# Antibody Fv design against a Caldivirga ACT domain-containing protein

The target is an ACT domain-containing protein from Caldivirga, possibly a single domain of it: MCRVVGEVGNVFGQVYRSMLASPSGLFVFLIALPNRSGTLARLTSRLAELNLNLITTYAYSVSEDLAMALLVYEAKDGLFEKAIEELRKGGAMVREAYEIKITRVLS

The starting Fv, with heavy and light chains each numbered sequentially: VH: EVQLQQSGPELEKPGASVKISCMASGYDFEYYAMNWVKQSNGKSLEWIGNIRPYDGYARYNQKFKDKATLTVDKSSSTAYMQLKSLTSEDSAVYYCARGLLEVSPLDGFKYWGQGTSVTVSS VL: DIVMTQSPATLSVTPGDRVSLSCRASQSIDDDLHWYQQKSHESPRLLIKYGSESIIPSRFSGSGSGSDFTLSINSVEPEDVGVYYCQNSYDDEATFGSGTKLEIK

Predicted starting complex, target first:
């Protein structure tokens, strides 16, 4: 069993559990960032200044110099594009960004 | 090996514009920010800004945001800096410089171009 | 804006001396500080990255973190003549110190 496969499966499990815990929806960001101490913390601090609540994060090294991270936040109306811009300002290369909306249809 | 080759010296009149090129080789151009630095009279170094070729995201020193425009051409691995409305205070040597790490927004500058002299006649 | 203050402005030394050059940031910048040497008519050359990490093993060493940083030259040689700059990379804009000129007597 490849370590990469296990890491991907863990990431999907974290997103799924986040969906169950967040009735307002999710922001999900897949980013590339420098593989240096403190880089991820500065990115999450930028989003904390927007009052976005971090649900989970999963990060892994691609090389000595490069890391990838999955960031999952509670969605907050009107902040999706601003969150992307703050990540870019903080130096992240945003590979994928999703705003997942949860609409309850059972009654 | 990493090389940054800049365009040649420029002599310009006040009010003109100039575009300096920096052709990169020996690394994956798309993933490293390209920085630009001004050096006046062989002394002070001033960071002008940088541009990330991956998405064209540029950031500028506030002092230069109305003076300089940074662009890239990924197909030729070349970064450009345009200086507008030239005055004698723009006479300097201008360097391009590559950062240390892939995807880093700003870090140290390991590789430097040879410099481009710009002289604005009075 | 983060201000980088270098001292002394000029340092005149004898070959073999051990010297220290100071760079102070106006706020904490962790270890996001880099040192350059620029010899006459050359581009700057990176000596130390991230406060203390030498690019090439040499007589140059860096120390400090936060807001106070030092570049040390263990035994100065004539080829060390030049100007030494520090540069922060902590925030959205880089700033350089004004430089320390090293001369040989």
């Amino acid at each position: 069993m490849c370590r990469v496969v296990g890491e991907v499966g863990n990431v999907f499990g974290q997103v799924y559990r986040s969906m169950l815990a967040s009735p307002s929806g999710l922001f999900v960001f897949l980013i590339a960032l420098p593989n240096r101490s403190g880089t991820l913390a500065r990115l999450t601090s930028r989003l904390a200044e927007l009052n976005l609540n971090l649900i989970t994060t999963y990060a892994y090294s691609v090389s000595e110099d490069l890391a990838m991270a999955l960031l999952v936040y509670e969605a907050k109306d009107g902040l999706f594009e601003k969150a992307i811009e703050e990540l870019r300002k903080g130096g992240a290369m945003v590979r994928e960004a999703y705003e997942i909306k949860i609409t309850r249809v059972l009654s | 090996e990493v090389q940054l080759q800049q365009s040649g010296p420029e002599l310009e009149k006040p009010g003109a514009s100039v575009k300096i090129s920096c052709m990169a080789s020996g690394y994956d151009f798309e993933y490293y920010a390209m920085n630009w630095v001004k050096q006046s009279n062989g002394k002070s170094l001033e960071w002008i800004g940088n541009i990330r070729p991956y998405d064209g995201y540029a950031r500028y020193n506030q002092k230069f945001k109305d003076k300089a425009t940074l662009t890239v051409d990924k197909s030729s691995s070349t970064a450009y800096m345009q200086l507008k409305s030239l005055t004698s205070e723009d006479s300097a040597v201008y360097y391009c410089a590559r950062g240390l790490l892939e995807v880093s927004p700003l870090d140290g500058f390991k590789y430097w171009g040879q410099g481009t002299s710009v002289t604005v006649s009075s | 804006d983060i201000v980088m203050t270098q001292s002394p402005a000029t340092l005149s030394v004898t070959p073999g001396d051990r010297v220290s050059l100071s760079c102070r940031a106006s706020q904490s910048i962790d270890d996001d500080l880099h040192w350059y040497q620029q010899k006459s008519h050359e581009s700057p050359r990176l000596l130390i990255k991230y406060g203390s990490e030498s690019i090439i093993p040499s007589r140059f060493s860096g120390s400090g973190s936060g807001s106070d940083f030092t570049l040390s030259i263990n035994s100065v040689e004539p080829e060390d003549v030049g100007v030494y700059y520090c540069q922060n990379s902590y925030d959205d804009e880089a700033t350089f110190g004004s430089g320390t000129k090293l001369e040989i007597k």

All structures and effects described here are computed predictions, and none has been confirmed by experiment.

## Trial 1: heavy R52F/P105L

The first trial pairs R52F in CDR-H2 with P105L in CDR-H3, and is predicted to stabilize the complex. The starting Fv has no reliable placement on the target, so there are no old contacts to compare. Now heavy F52 lies against the target's M93, a strand residue, and heavy L105 rests on the nearby loop residue G91. Methionine and an exposed glycine backbone are both natural partners for nonpolar side chains, though we cannot say which change matters more. This becomes the working design.

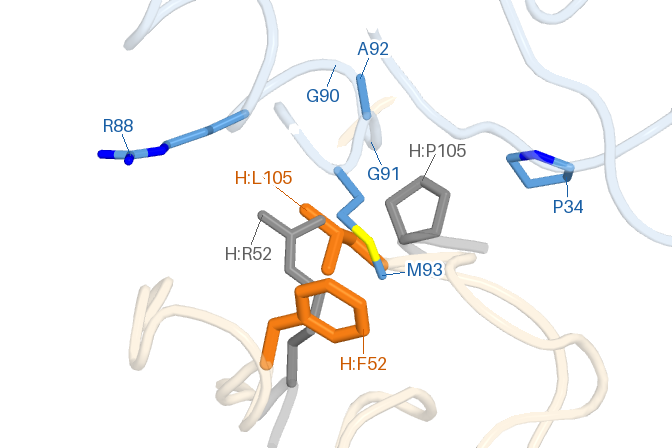
Heavy R52F/P105L near target P34, G91 and M93, with old side chains in gray, new ones in orange and target residues in blue. The close-ups each come from a single predicted structure, whose polar contacts are dashed; the discussion ignores those that don't recur across predictions.

## Trial 2: heavy S104P, light D32E

Heavy S104P in CDR-H3, together with light D32E in CDR-L1, is also predicted to stabilize the complex. Heavy S104 sits against target P34, whereas the proline covers target G91, A92 and M93, and heavy L105 takes over P34. Light D32 only grazes target R36 and R42, but glutamate, one methylene longer, forms a salt bridge with R42 on the helix.

Either gain could offset what is given up: heavy L101 leaves target R36, and heavy V103 leaves target L66 and M93. Both changes are carried forward.

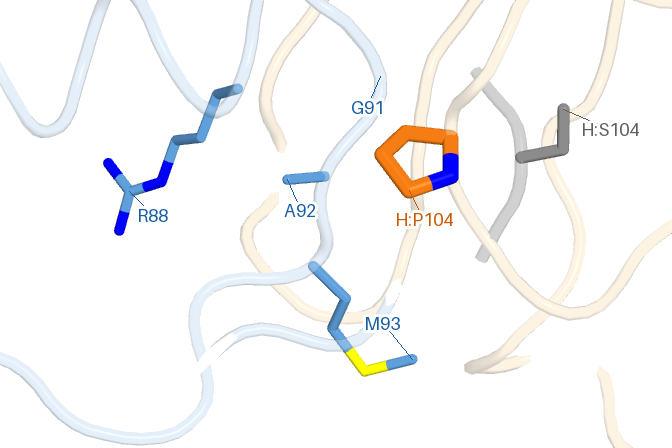
Heavy S104P beside target G91, A92 and M93, with the old binder superposed on the new pose.

## Trial 3: heavy P104F/L105T

Changing the same two CDR-H3 positions to phenylalanine and threonine is predicted to destabilize the complex severely. In the working design, heavy P104 covers target G91 to M93, while heavy L105 contacts P34 and G91 and makes a main-chain hydrogen bond with G91. The variant cannot be placed with confidence. Phenylalanine removes the proline's backbone restraint and adds bulk, and threonine is shorter and more polar than leucine, so either might spoil the fit. Neither is kept.

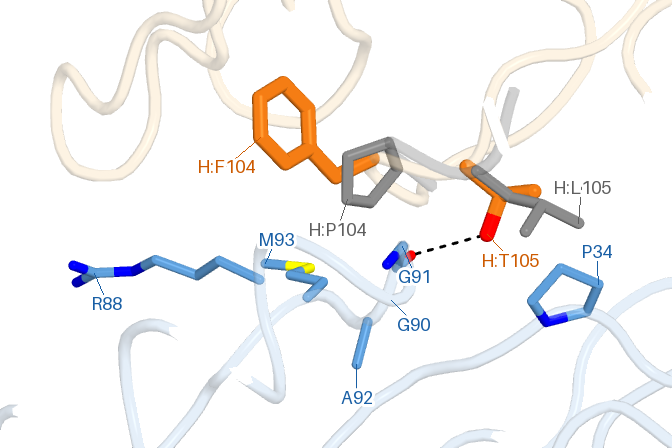
Heavy P104F/L105T with target P34, G90, G91, A92 and M93.

## Trial 4: heavy F52L/Y57L

With leucine at both of these CDR-H2 positions, the prediction is a strongly destabilized complex. Heavy F52 had been lying on target M93, and heavy Y57 on the helical residues R88 and K89. No dependable pose remains. Leucine keeps the hydrophobicity but lacks a flat ring, which suits both a methionine and the long stems of arginine and lysine. That may be what is missing, at one position or both. The working design stays as it is.

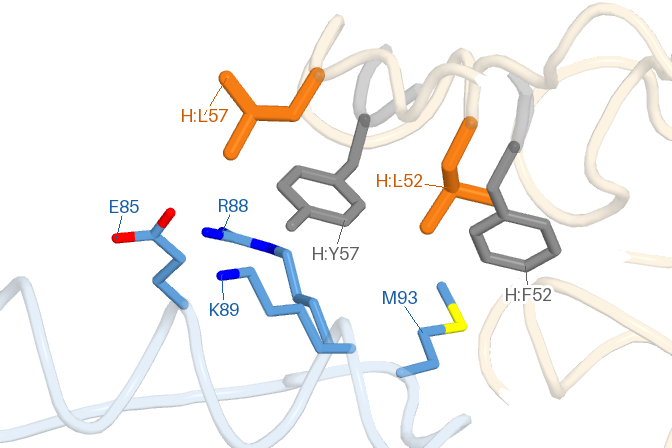
Heavy F52L/Y57L with target E85, R88, K89 and M93.

## Trial 5: heavy R59T, light D30Y

This trial combines heavy R59T in CDR-H2 with light D30Y in CDR-L1, and is predicted to destabilize the complex. Heavy R59 donates a hydrogen bond to the backbone of target K89, whereas the much shorter threonine makes no lasting contact. Light position 30 has no consistent partner as either aspartate or tyrosine. The lost hydrogen bond is the visible explanation, although an indirect effect of the light change cannot be excluded. Both are dropped.

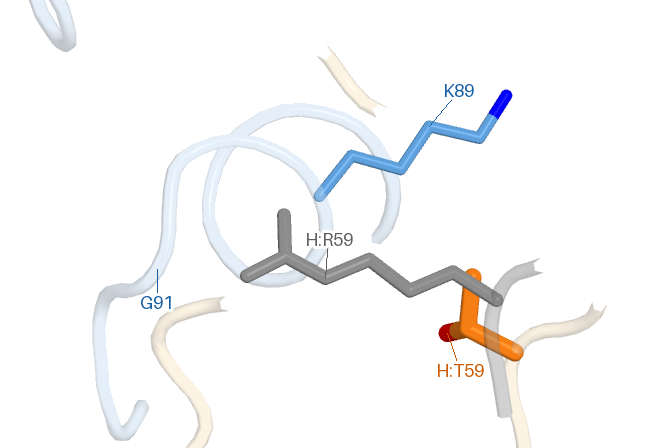
Heavy R59T near target K89 and G91.

## Trial 6: heavy P104S

Returning heavy 104 to serine, with nothing else altered, is predicted to destabilize the complex. The proline's packing over target G91, A92 and M93 gives way to glancing contact with P34 and G91, and heavy D55 stops packing on target R88.

Because light E32 is still present, this trial shows that the proline contributes in its own right. Its ring probably supplies a compact nonpolar surface while holding CDR-H3 in a suitable shape. Proline stays.

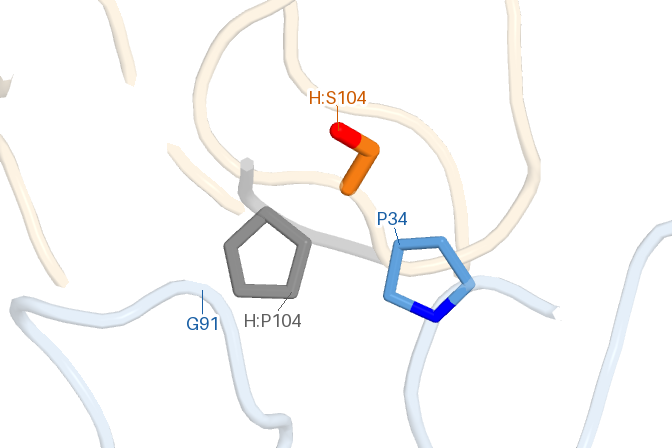
Heavy P104S beside target P34 and G91, with the old binder superposed on the new pose.

## Trial 7: heavy L105W

Tryptophan at heavy 105, another lone change, is predicted to stabilize the complex greatly. Leucine reaches only target P34 and G91. Tryptophan keeps both, along with the main-chain hydrogen bond to G91, and extends to T39, R42 and L43 on one helix and G90 at the end of another. The indole seems to fill a recess that leucine leaves partly empty.

The neighbours settle in too: heavy V103 regains target L66 and M93, and heavy R59 now packs on K89. W105 joins the working design.

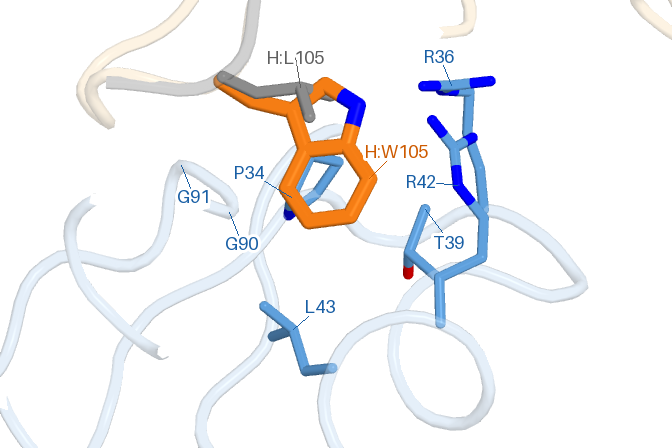
Heavy L105W among target P34, T39, R42, L43, G90 and G91.

## Trial 8: heavy Y57F, light Y90H

Heavy Y57F and light Y90H, the latter in CDR-L3, give a large predicted destabilization. In the working design, heavy Y57 hydrogen-bonds to target E85 and lies along E85, R88 and K89. Light Y90 packs on target R42 and bonds to it through its own backbone.

The Fv now adopts a different pose, in which neither new residue holds on to the target. Phenylalanine lacks the hydroxyl that suits E85, and histidine offers R42 a smaller, more polar ring, but the two effects cannot be separated. Both tyrosines are retained.

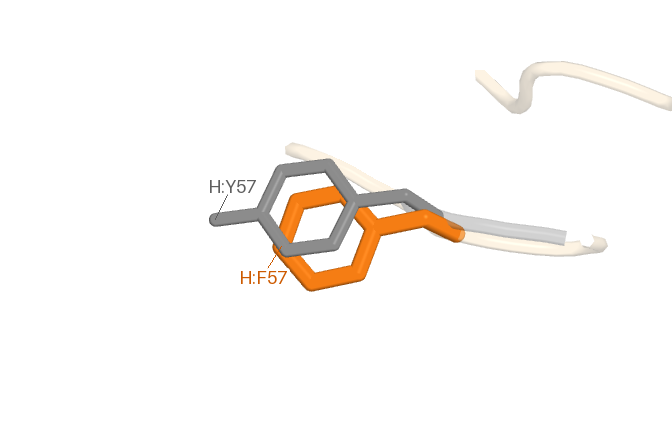
Heavy Y57F with the old binder superposed on the new pose, where no target residue is near enough to draw.

## Trial 9: light Y50S/D92N

Light Y50S in CDR-L2 and D92N in CDR-L3 are together predicted to destabilize the complex sharply. Light Y50 normally packs on the target's loop residue R36, and light D92 forms a salt bridge with R46 on the helix. The variant has no trustworthy pose. Serine removes the ring, and asparagine keeps aspartate's shape without its charge, so both changes plausibly weaken the hold on this arginine-rich surface. The working design is unchanged.

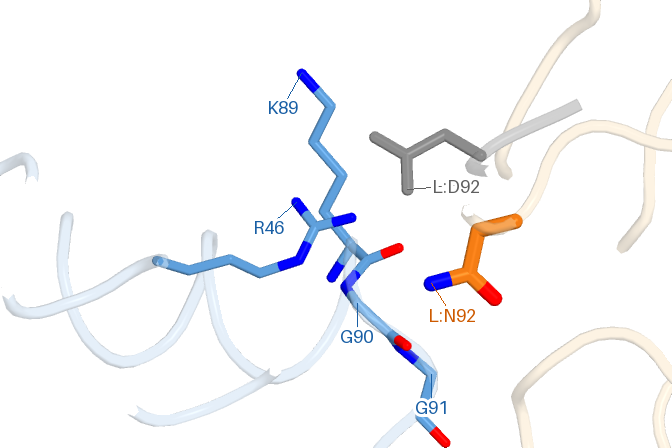
Light D92N near target R46, K89, G90 and G91, with the variant superposed on the earlier design's pose.

## Trial 10: heavy F52M/E102L

For heavy F52M with E102L in CDR-H3, the complex is predicted to be heavily destabilized. Methionine at 52 only brushes target M93, where phenylalanine packs properly. Leucine at 102 does pack on target L66, which the glutamate hardly reaches, but heavy V103 loses that same partner and heavy D55 loses its packing on target R88.

The new leucine contact therefore looks like an exchange rather than an addition, and it comes with a looser CDR-H2. Neither change is adopted.

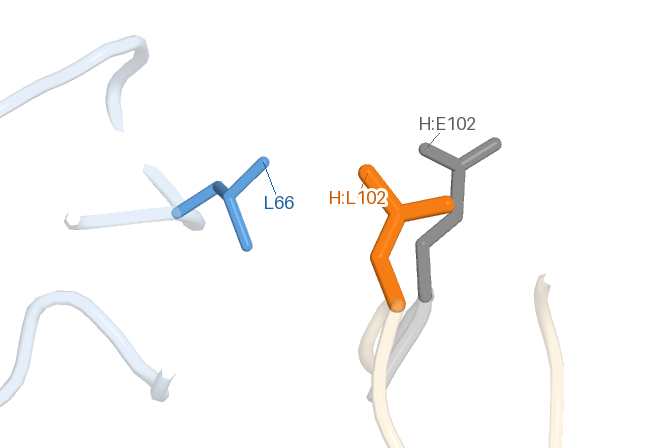
Heavy E102L beside target L66.

## Trial 11: heavy Y57I/R59S

Isoleucine at heavy 57 and serine at heavy 59 are predicted to destabilize the complex markedly. The original residues work on the same target helix, heavy Y57 on E85, R88 and K89, and heavy R59 on both the backbone and the surface of K89. Without them, no convincing pose emerges. Isoleucine cannot supply the hydrogen bond to E85, and serine is probably too short to reach K89. The working design keeps Y57 and R59.

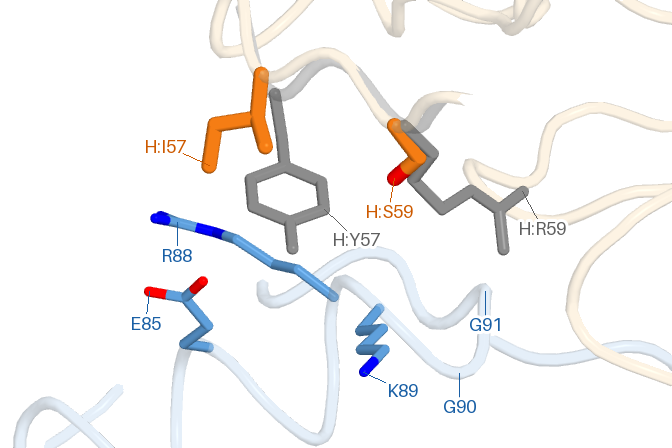
Heavy Y57I/R59S near target E85, R88 and K89, with the variant superposed on the earlier design's pose.

## Trial 12: heavy F52V/D55Y

A strong destabilization is predicted for heavy F52V/D55Y, both in CDR-H2. Valine makes only marginal contact with target M93. Tyrosine at 55 gives up the aspartate's salt bridge to target R88, though it still packs there, reaches M93 and hydrogen-bonds to the backbone of V94.

Other contacts appear: heavy Y31 meets target R95, and heavy W105 packs on K89 and bonds to the backbone of R88. Meanwhile, heavy Y57 and R59 both let go of K89. The new contacts apparently do not repay the loss of the ring, the salt bridge and that grip on the helix, and the pair is discarded.

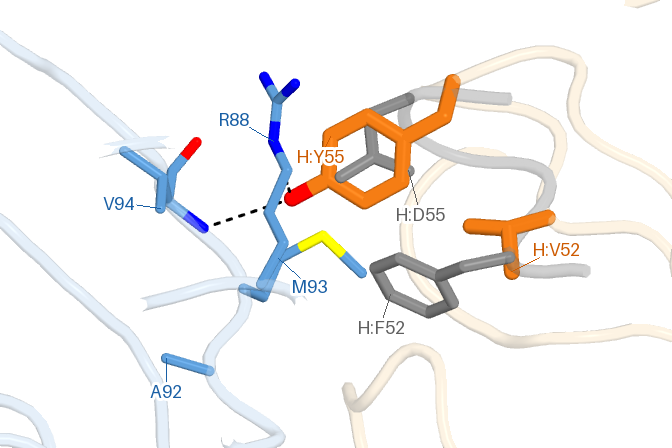
Heavy F52V/D55Y with target R88, A92, M93 and V94.

## Trial 13: heavy R59Q/L101G

Heavy R59Q, combined with L101G in CDR-H3, is predicted to destabilize the complex substantially. Glutamine loses the arginine's hydrogen bond and packing at target K89 and merely skims M93. Glycine gives up the leucine's contacts with target P34 and D65, and may also make the loop more flexible.

The pose shifts. Heavy W105 picks up target L33, but heavy Y54, D55 and Y57 lose their packing on M93, R88 and K89 respectively. The disturbance thus spreads well beyond the two changed sites, and the working design stands.

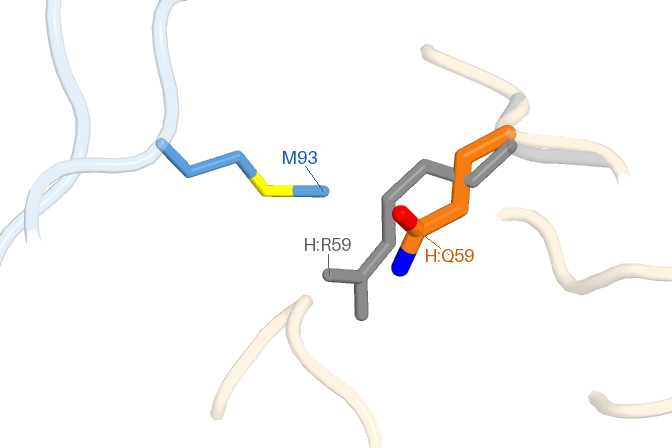
Heavy R59Q near target M93, with the old binder superposed on the new pose.

## Trial 14: heavy Y54D, light D31S

Putting aspartate at heavy 54 in CDR-H2 and serine at light 31 in CDR-L1 is predicted to destabilize the complex. Heavy Y54 packs on target M93, and light D31 forms a salt bridge with target R36. Neither replacement keeps a stable contact, and heavy D55 also loses its packing on R88. A carboxylate is a poor partner for methionine, and serine has no charge to offer arginine. Neither is carried forward.

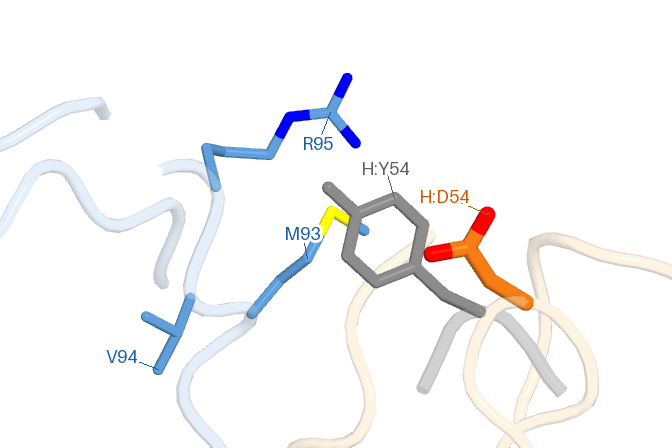
Heavy Y54D near target M93, V94 and R95.

## Trial 15: heavy Y54Q/Y57N

Replacing these two CDR-H2 tyrosines with amides is predicted to destabilize the complex severely. Heavy Y54 had covered target M93, and heavy Y57 had engaged E85, R88 and K89, but the variant has no credible placement. Glutamine and asparagine can still hydrogen-bond, so the loss of aromatic surface and reach is the likelier cause. The working design remains that of trial 7.

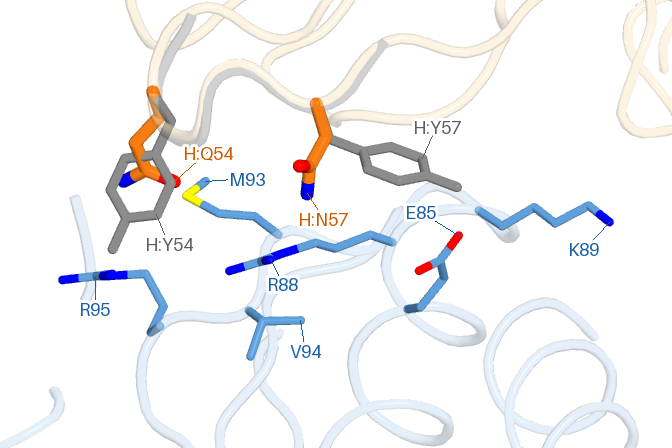
Heavy Y54Q/Y57N near target E85, R88, K89 and M93, with the variant superposed on the earlier design's pose.

## The final design

The best design overall is the one from trial 7, which differs from the start by heavy R52F/S104P/P105W and light D32E. It is predicted to form a far more stable complex than the starting Fv, with a confidently modelled interface.

Its sequence is: VH: EVQLQQSGPELEKPGASVKISCMASGYDFEYYAMNWVKQSNGKSLEWIGNIFPYDGYARYNQKFKDKATLTVDKSSSTAYMQLKSLTSEDSAVYYCARGLLEVPWLDGFKYWGQGTSVTVSS VL: DIVMTQSPATLSVTPGDRVSLSCRASQSIDDELHWYQQKSHESPRLLIKYGSESIIPSRFSGSGSGSDFTLSINSVEPEDVGVYYCQNSYDDEATFGSGTKLEIK

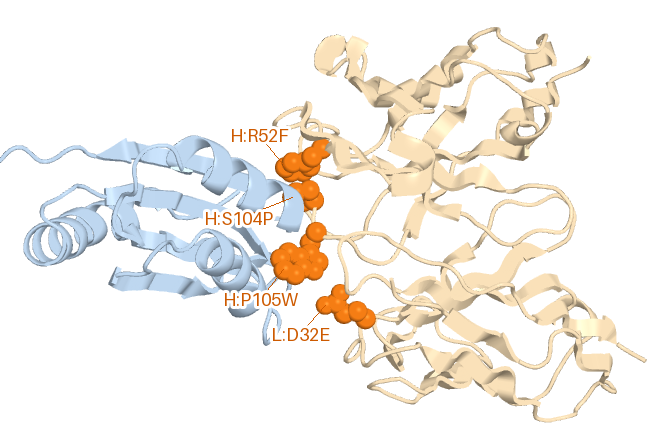
The whole final complex, with the target in pale blue, the binder in pale orange and side chains that differ from the start as orange spheres.

## What this target wants from a binder

The predictions favor a nonpolar CDR-H3 at the centre. The best-supported choices, each tested alone, are tryptophan at heavy 105, lying among target P34, T39, R42, L43, G90 and G91, and proline at heavy 104, over G91 to M93. Beside them, heavy V103 covers the strand surface around target L33 and L66, and heavy L101 meets P34 and D65.

Elsewhere the evidence comes from paired changes and is less specific. Target M93 appears to prefer aromatic neighbours, supplied by heavy Y31, F52 and Y54. The target helix bearing E85, R88 and K89 is matched by tyrosine at heavy 57, an acid at heavy 55 and arginine at heavy 59. On the light chain, the acids D31, E32 and D92 pair with target R36, R42 and R46, while Y50 and Y90 pack on R36 and R42.

The predictions disfavor shrinking heavy 105, replacing the proline at heavy 104, trading the interface's aromatic rings for aliphatic or small polar side chains, shortening heavy R59 and neutralizing the salt-bridging acids. They also argue against adding a contact that displaces existing ones.